Side-chain changes in a nanobody modelled against a Burkholderiales helix-turn-helix protein

The target was a helix-turn-helix protein from Burkholderiales, possibly a single domain of it.

Target sequence: MLLNFTITPTRLIDLAKYKSGMELQEMAQELGYDKTRITKLKNGKCALTPTEVKYYADKAGLPFEQTICELELWKNPAAAKVWGVELSAANP

Starting nanobody (VHH), numbered sequentially along the chain: QVQLQESGGGLVQPGGSLRLSCAASGSPVSKYQLGWYRQPPGKQREWVATIFTDGVTVYADSVKGRFAISRDNAKNTVYLQMNDLKPEDTAVYYCNANDDDYNSWGQGTQVTVSS

Here is the predicted structure of the unmutated complex.
Amino acid sequence: MLLNFTITPTRLIDLAKYKSGMELQEMAQELGYDKTRITKLKNGKCALTPTEVKYYADKAGLPFEQTICELELWKNPAAAKVWGVELSAANP
Amino acid sequence: QVQLQESGGGLVQPGGSLRLSCAASGSPVSKYQLGWYRQPPGKQREWVATIFTDGVTVYADSVKGRFAISRDNAKNTVYLQMNDLKPEDTAVYYCNANDDDYNSWGQGTQVTVSS
Repeated sequence: MLLNFTITPTRLIDLAKYKSGMELQEMAQELGYDKTRITKLKNGKCALTPTEVKYYADKAGLPFEQTICELELWKNPAAAKVWGVELSAANP
Repeated sequence: QVQLQESGGGLVQPGGSLRLSCAASGSPVSKYQLGWYRQPPGKQREWVATIFTDGVTVYADSVKGRFAISRDNAKNTVYLQMNDLKPEDTAVYYCNANDDDYNSWGQGTQVTVSS
């Protein structure tokens, strides 16, 4: 785990809301979609695009590159074994 | 539906400490993202801290290192330990329980840090 907690779509979007003071509908409007997409992102019905990850990470004050990698590991746990991240995560 | 009741507010000197409690009823706190918000005099309500359902905690920059959110599932209660209090921390503090469908608030407890 590269951050001090596991990044998920729910945590990323909610942190963006908490830290920016914006409502979910306001953020959806800036990105050009409705709140229904946010629900699907949180439920795993669709995936965050790199642009959405950048947007929410900036609002949440999180580094983009680390955030997108952590989301990939959450989405595809098998990638950790291929990347070797799980074996080396404790020794940065 | 979860109902929330804050307590533990009061008057404290700068540098002092308070522990706020938020007792929940009607549903286990473990099912919700739990948070604290505050409304300073004449200002909008602002986020302070959140504890996610898995126990991970996050804080607003203005309180990080001074405040600690925690939860006790057996007592169905969430806490905010406030240390090194400053006059800027003066506000009504609200407990919040949130899931994807519901957003519940307590009535608030006043914290006053006298200069």

All structures and effects on binding described here were computed, and none was measured.

The first variant, V56M in CDR2, was disfavored by the calculation. The binder's Val56 had rested against Phe5, in a target loop, but with methionine the complex could not be modelled with confidence. The longer side chain may not have fitted the space available.

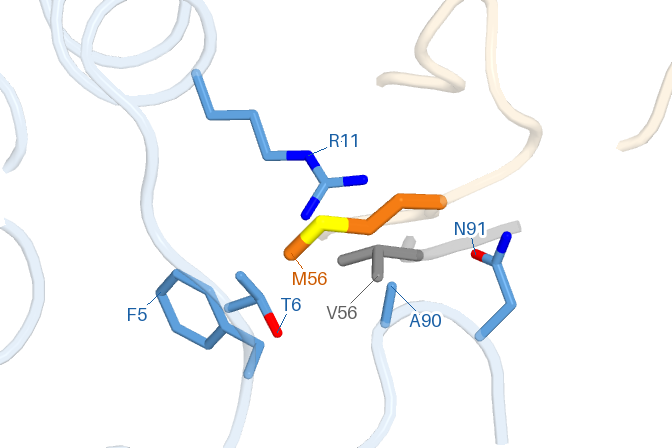
V56M near target Phe5, Thr6 and Arg11, with the old side chain in gray, the new one in orange and target residues in blue. These views use one predicted model apiece and draw its polar contacts as dashes; only those that persist from model to model count as bonds in the text.

Predicted binding was reduced by D54E, also in CDR2. The binder's Asp54 had formed a salt bridge with Arg11 on a target helix, and the variant gave no reliable model. Glutamate keeps the charge but adds a methylene, so the reach of the carboxylate probably mattered.

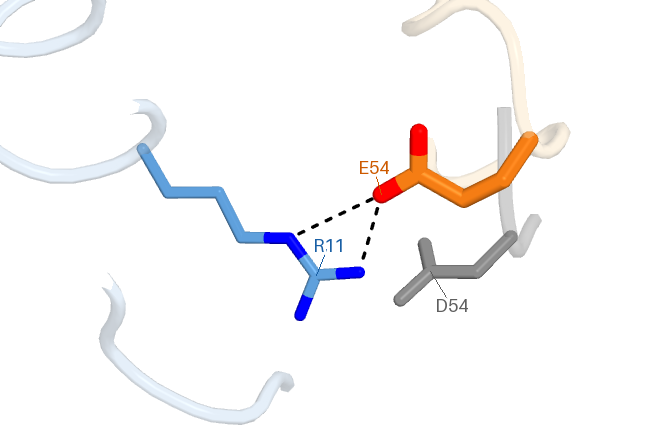
D54E and target Arg11.

F52N, in the same loop, lowered predicted binding. The binder's Phe52 had lain against target Arg11 and Tyr18, whereas the placement of the asparagine variant was uncertain. A small polar amide presumably could not replace the ring's nonpolar surface.

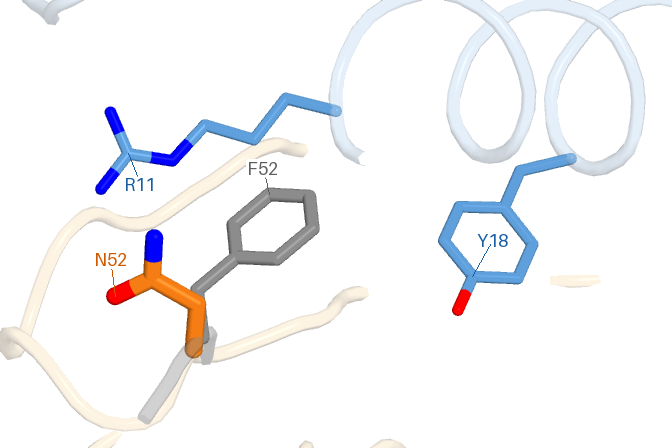
F52N laid onto the earlier design's pose, with target Arg11 and Tyr18.

The calculation disfavored V56R. No dependable binding arrangement emerged once the valine touching target Phe5 was replaced. Arginine is much longer, and its positive charge may have been unwelcome near the target's Arg11.

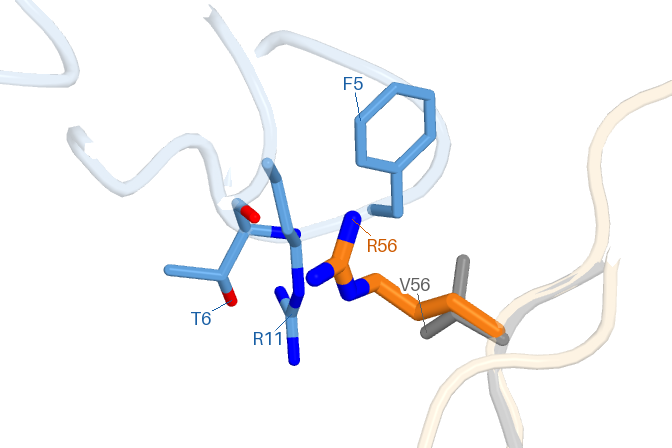
V56R laid onto the earlier design's pose, with target Phe5, Thr6 and Arg11.

With Y59F, predicted binding was essentially unchanged, and the starting design remained the baseline. Both rings only grazed target Lys19 from this CDR2 position, suggesting that the tyrosine hydroxyl contributed little.

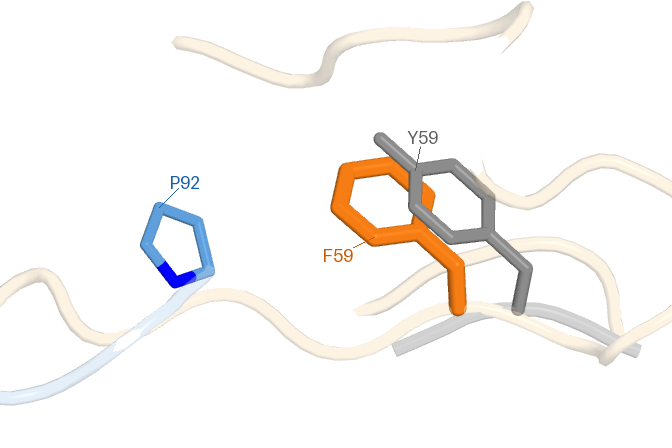
Y59F and target Pro92.

Q33N, in CDR1, improved predicted binding and became the baseline. Like the glutamine before it, the binder's Asn33 hydrogen-bonded to Asp14 and Tyr18 on a target helix. The gains appeared elsewhere: binder Phe52 now met target Leu15, and binder Asn98 both hydrogen-bonded to Tyr18 and lay against it. The shorter amide may have let the surrounding loops settle more snugly on the helix.

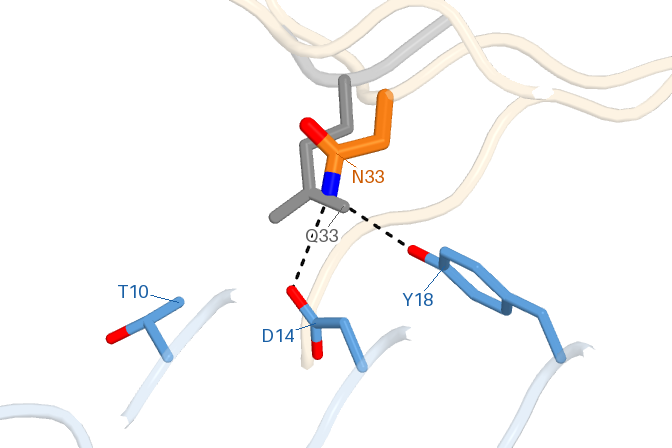
Q33N with target Thr10, Asp14 and Tyr18.

V58I, in CDR2, made little difference to predicted binding and was not kept. Valine had contacted target Phe5 and Leu15, while isoleucine contacted Phe5 and Tyr18, and binder Phe52 likewise exchanged Leu15 for Tyr18. The extra methyl group appeared to redistribute the packing without net benefit.

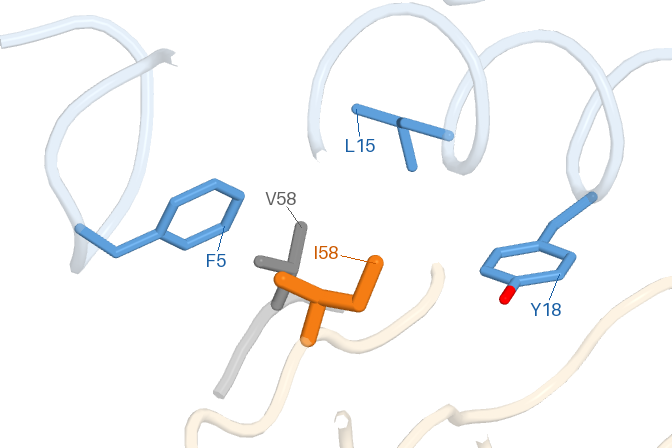
V58I with target Phe5, Leu15 and Tyr18.

F52E was strongly disfavored by the calculation. In the baseline, the phenylalanine covered target Arg11 and Leu15, but the glutamate variant could not be positioned reliably. Although an acid might have paired with Arg11, it would have removed nonpolar surface and brought negative charge near the target's Asp14.

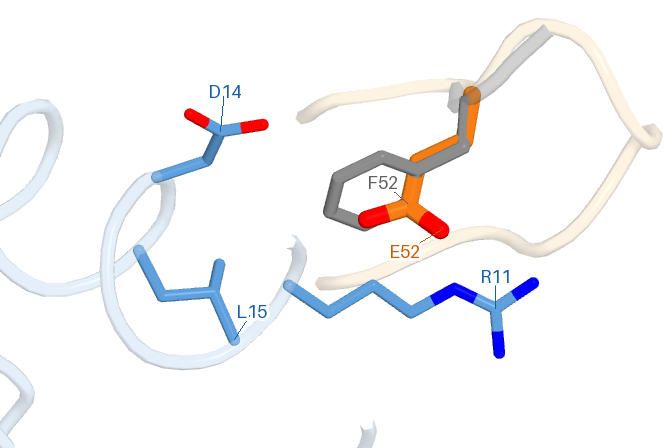
F52E laid onto the earlier design's pose, with target Arg11, Asp14 and Leu15.

D54Q reduced predicted binding. Glutamine is longer than aspartate and neutral, so it could not preserve the salt bridge to target Arg11. The resulting model was inconclusive, as it had been with glutamate.

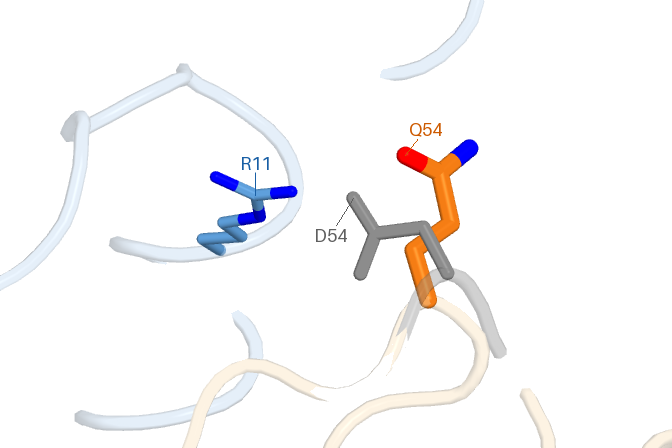
D54Q and target Arg11.

Predicted binding also fell with T50L in CDR2. The binder's Thr50 had sat against target Tyr18, and leucine yielded no trustworthy complex. Its greater bulk may have crowded a ring that several other binder residues also contacted.

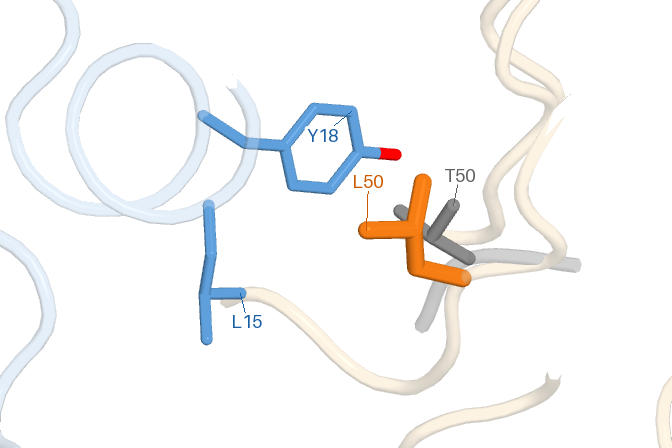
T50L with target Leu15 and Tyr18.

The variant V56G was disfavored by the calculation. In this baseline Val56 leaned on target Arg11. Glycine made only marginal contact there, and binder Phe52 lost its contact with Leu15. Together with the methionine and arginine results, this suggested that the position needed a side chain, but a compact one.

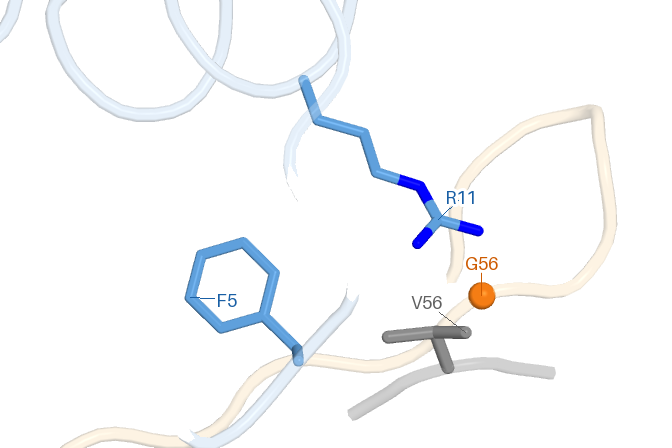
V56G with target Phe5 and Arg11.

N33S lowered predicted binding. Asparagine had hydrogen-bonded to both Asp14 and Tyr18 of the target, whereas serine left the binding mode unresolved. A short side chain with a single hydroxyl was probably unable to span the two partners.

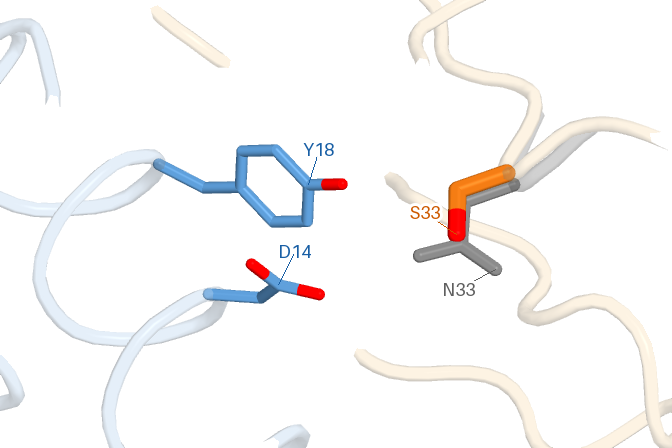
N33S with target Asp14 and Tyr18.

With N33Y, predicted binding was sharply reduced. Again the amide linking target Asp14 and Tyr18 was removed, and no credible arrangement was found. Tyrosine can form hydrogen bonds, but its hydroxyl lies beyond a large ring that probably did not fit here.

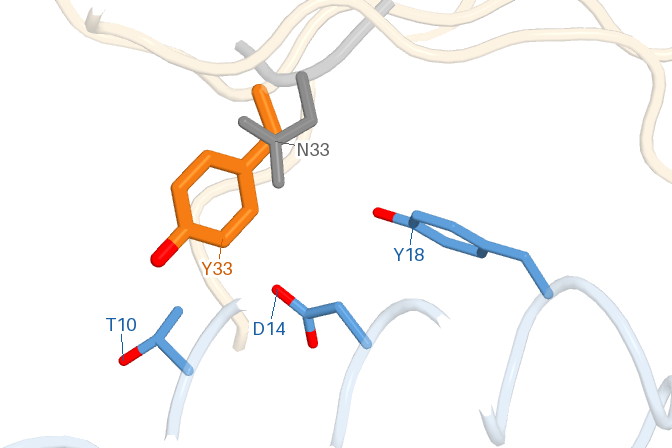
N33Y with target Thr10, Asp14 and Tyr18.

T50S left predicted binding about where it was, and threonine was retained. Serine maintained the contact with target Tyr18, while binder Phe52 traded Leu15 for Tyr18. Given the leucine result, small size seemed more important at position 50 than the threonine methyl group.

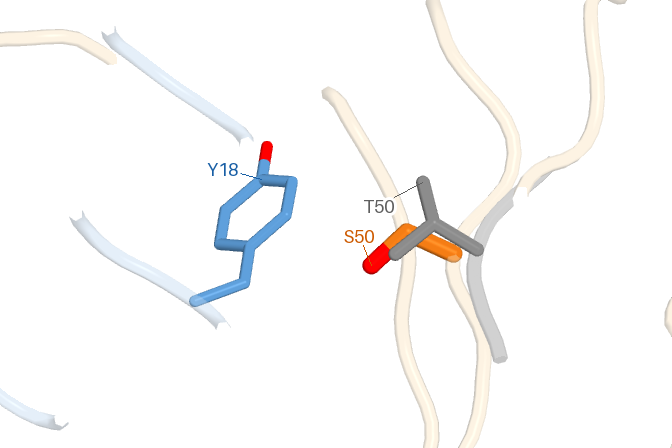
T50S and target Tyr18.

The calculation disfavored V58L. Leucine touched target Phe5 and Leu15 just as valine had, but binder Phe52 lost Leu15. That contact had also been lost in the neutral V58I and T50S variants, although there Tyr18 replaced it, so the contacts offered only a partial explanation. Branching at the beta carbon, shared by valine and isoleucine, may have suited the site better.

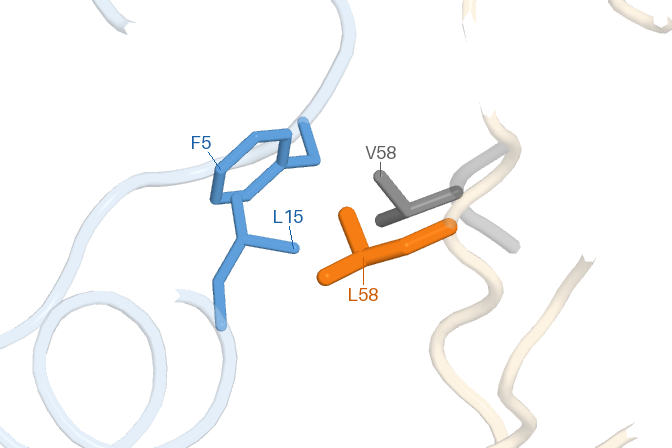
V58L with target Phe5 and Leu15.

N98D, in CDR3, was favored by the calculation, making Q33N+N98D the baseline. Aspartate kept the asparagine's hydrogen bond and packing with target Tyr18 and added a salt bridge to Lys17, while binder Phe52 regained contact with Tyr18. The new charge also lay close to the target's Asp14, but the added interactions apparently outweighed that repulsion.

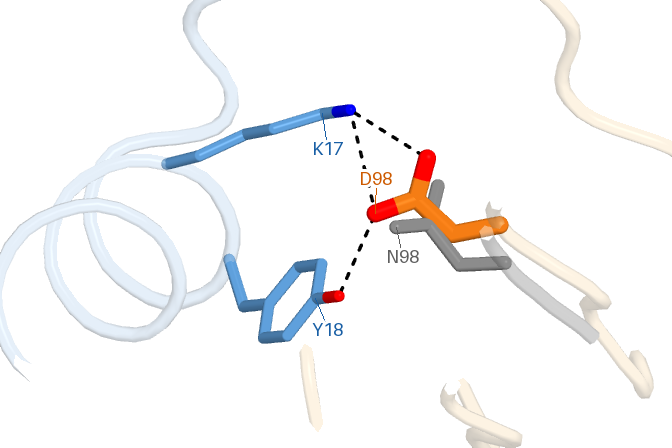
N98D with target Lys17 and Tyr18.

Predicted binding was reduced by D54I. The salt bridge to target Arg11 gave way to a glancing contact. Binder Val56 shifted from Arg11 to Phe5, and Phe52 lost Tyr18. All three replacements of Asp54 had thus been disfavored, which pointed to a need for both its charge and its short length.

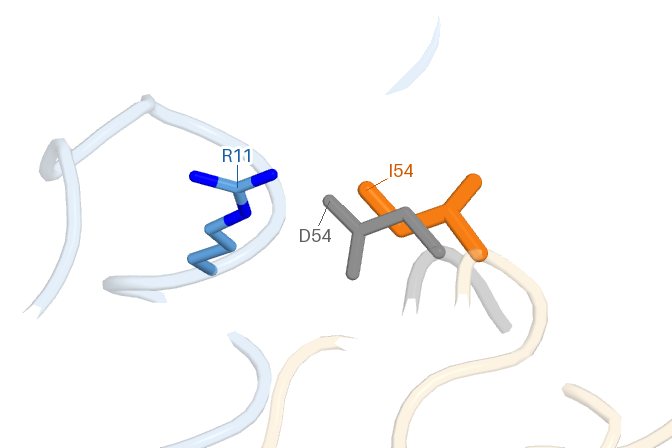
D54I and target Arg11.

F52M greatly improved predicted binding and was carried forward. Phenylalanine had contacted target Arg11, Asp14 and Tyr18, and methionine kept only the first two. Elsewhere, binder Val56 gained contact with Phe5 and framework Asp61 formed a salt bridge with Lys19, although binder Lys64 also came near that lysine. Binder Asp98 no longer packed against Tyr18, but it was relieved of its close approach to Asp14. Unlike asparagine and glutamate, methionine preserved a nonpolar side chain, and its flexibility may have allowed the wider interface to settle more favorably.

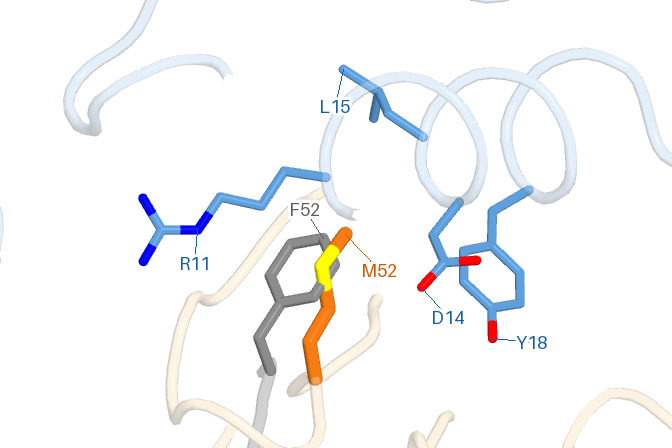
F52M with target Arg11, Asp14, Leu15 and Tyr18.

The best design overall was Q33N+F52M+N98D. Its predicted binding was far better than that of the starting nanobody, and its interface was modelled with confidence.

Final sequence: QVQLQESGGGLVQPGGSLRLSCAASGSPVSKYNLGWYRQPPGKQREWVATIMTDGVTVYADSVKGRFAISRDNAKNTVYLQMNDLKPEDTAVYYCNADDDDYNSWGQGTQVTVSS

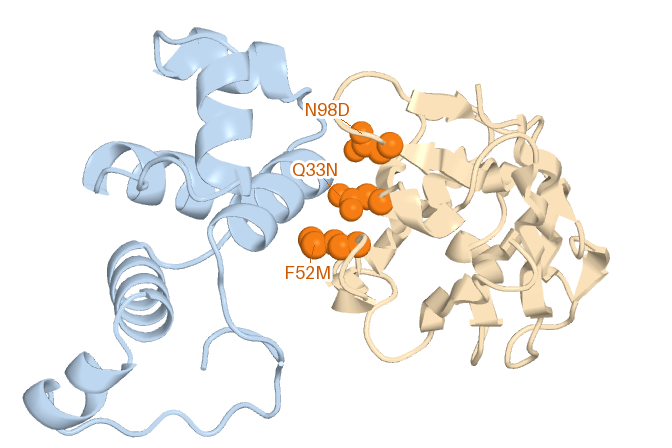
The whole final complex, with the target in pale blue, the binder in pale orange and the side chains that differ from the start as orange spheres.

Overall, the predictions favored a binder fitted closely to the target helix running through Arg11 to Lys19, with Tyr18 at the center. That tyrosine was contacted by binder Asn33, Trp47, Thr50 and Asp98. Position 33 was best served by a short amide linking Asp14 and Tyr18, and position 50 by a small residue, threonine or serine. Position 52 favored a flexible nonpolar side chain against Arg11 and Asp14. Compact, beta-branched residues suited the neighboring patch around target Phe5, with valine at 56 and valine or isoleucine at 58.

The target's basic residues were met by binder aspartates, with Asp54 paired to Arg11 and Asp98 to Lys17. In the final model, Asp61 also paired with Lys19, Asp100 with Lys17 and Lys42, and Asp101 with Lys35, though these three positions were never varied. The predictions argued against lengthening or neutralizing Asp54, placing a polar or acidic residue at 52, putting serine or tyrosine at 33, using leucine at 50 or 58, and either lengthening or removing the side chain at 56.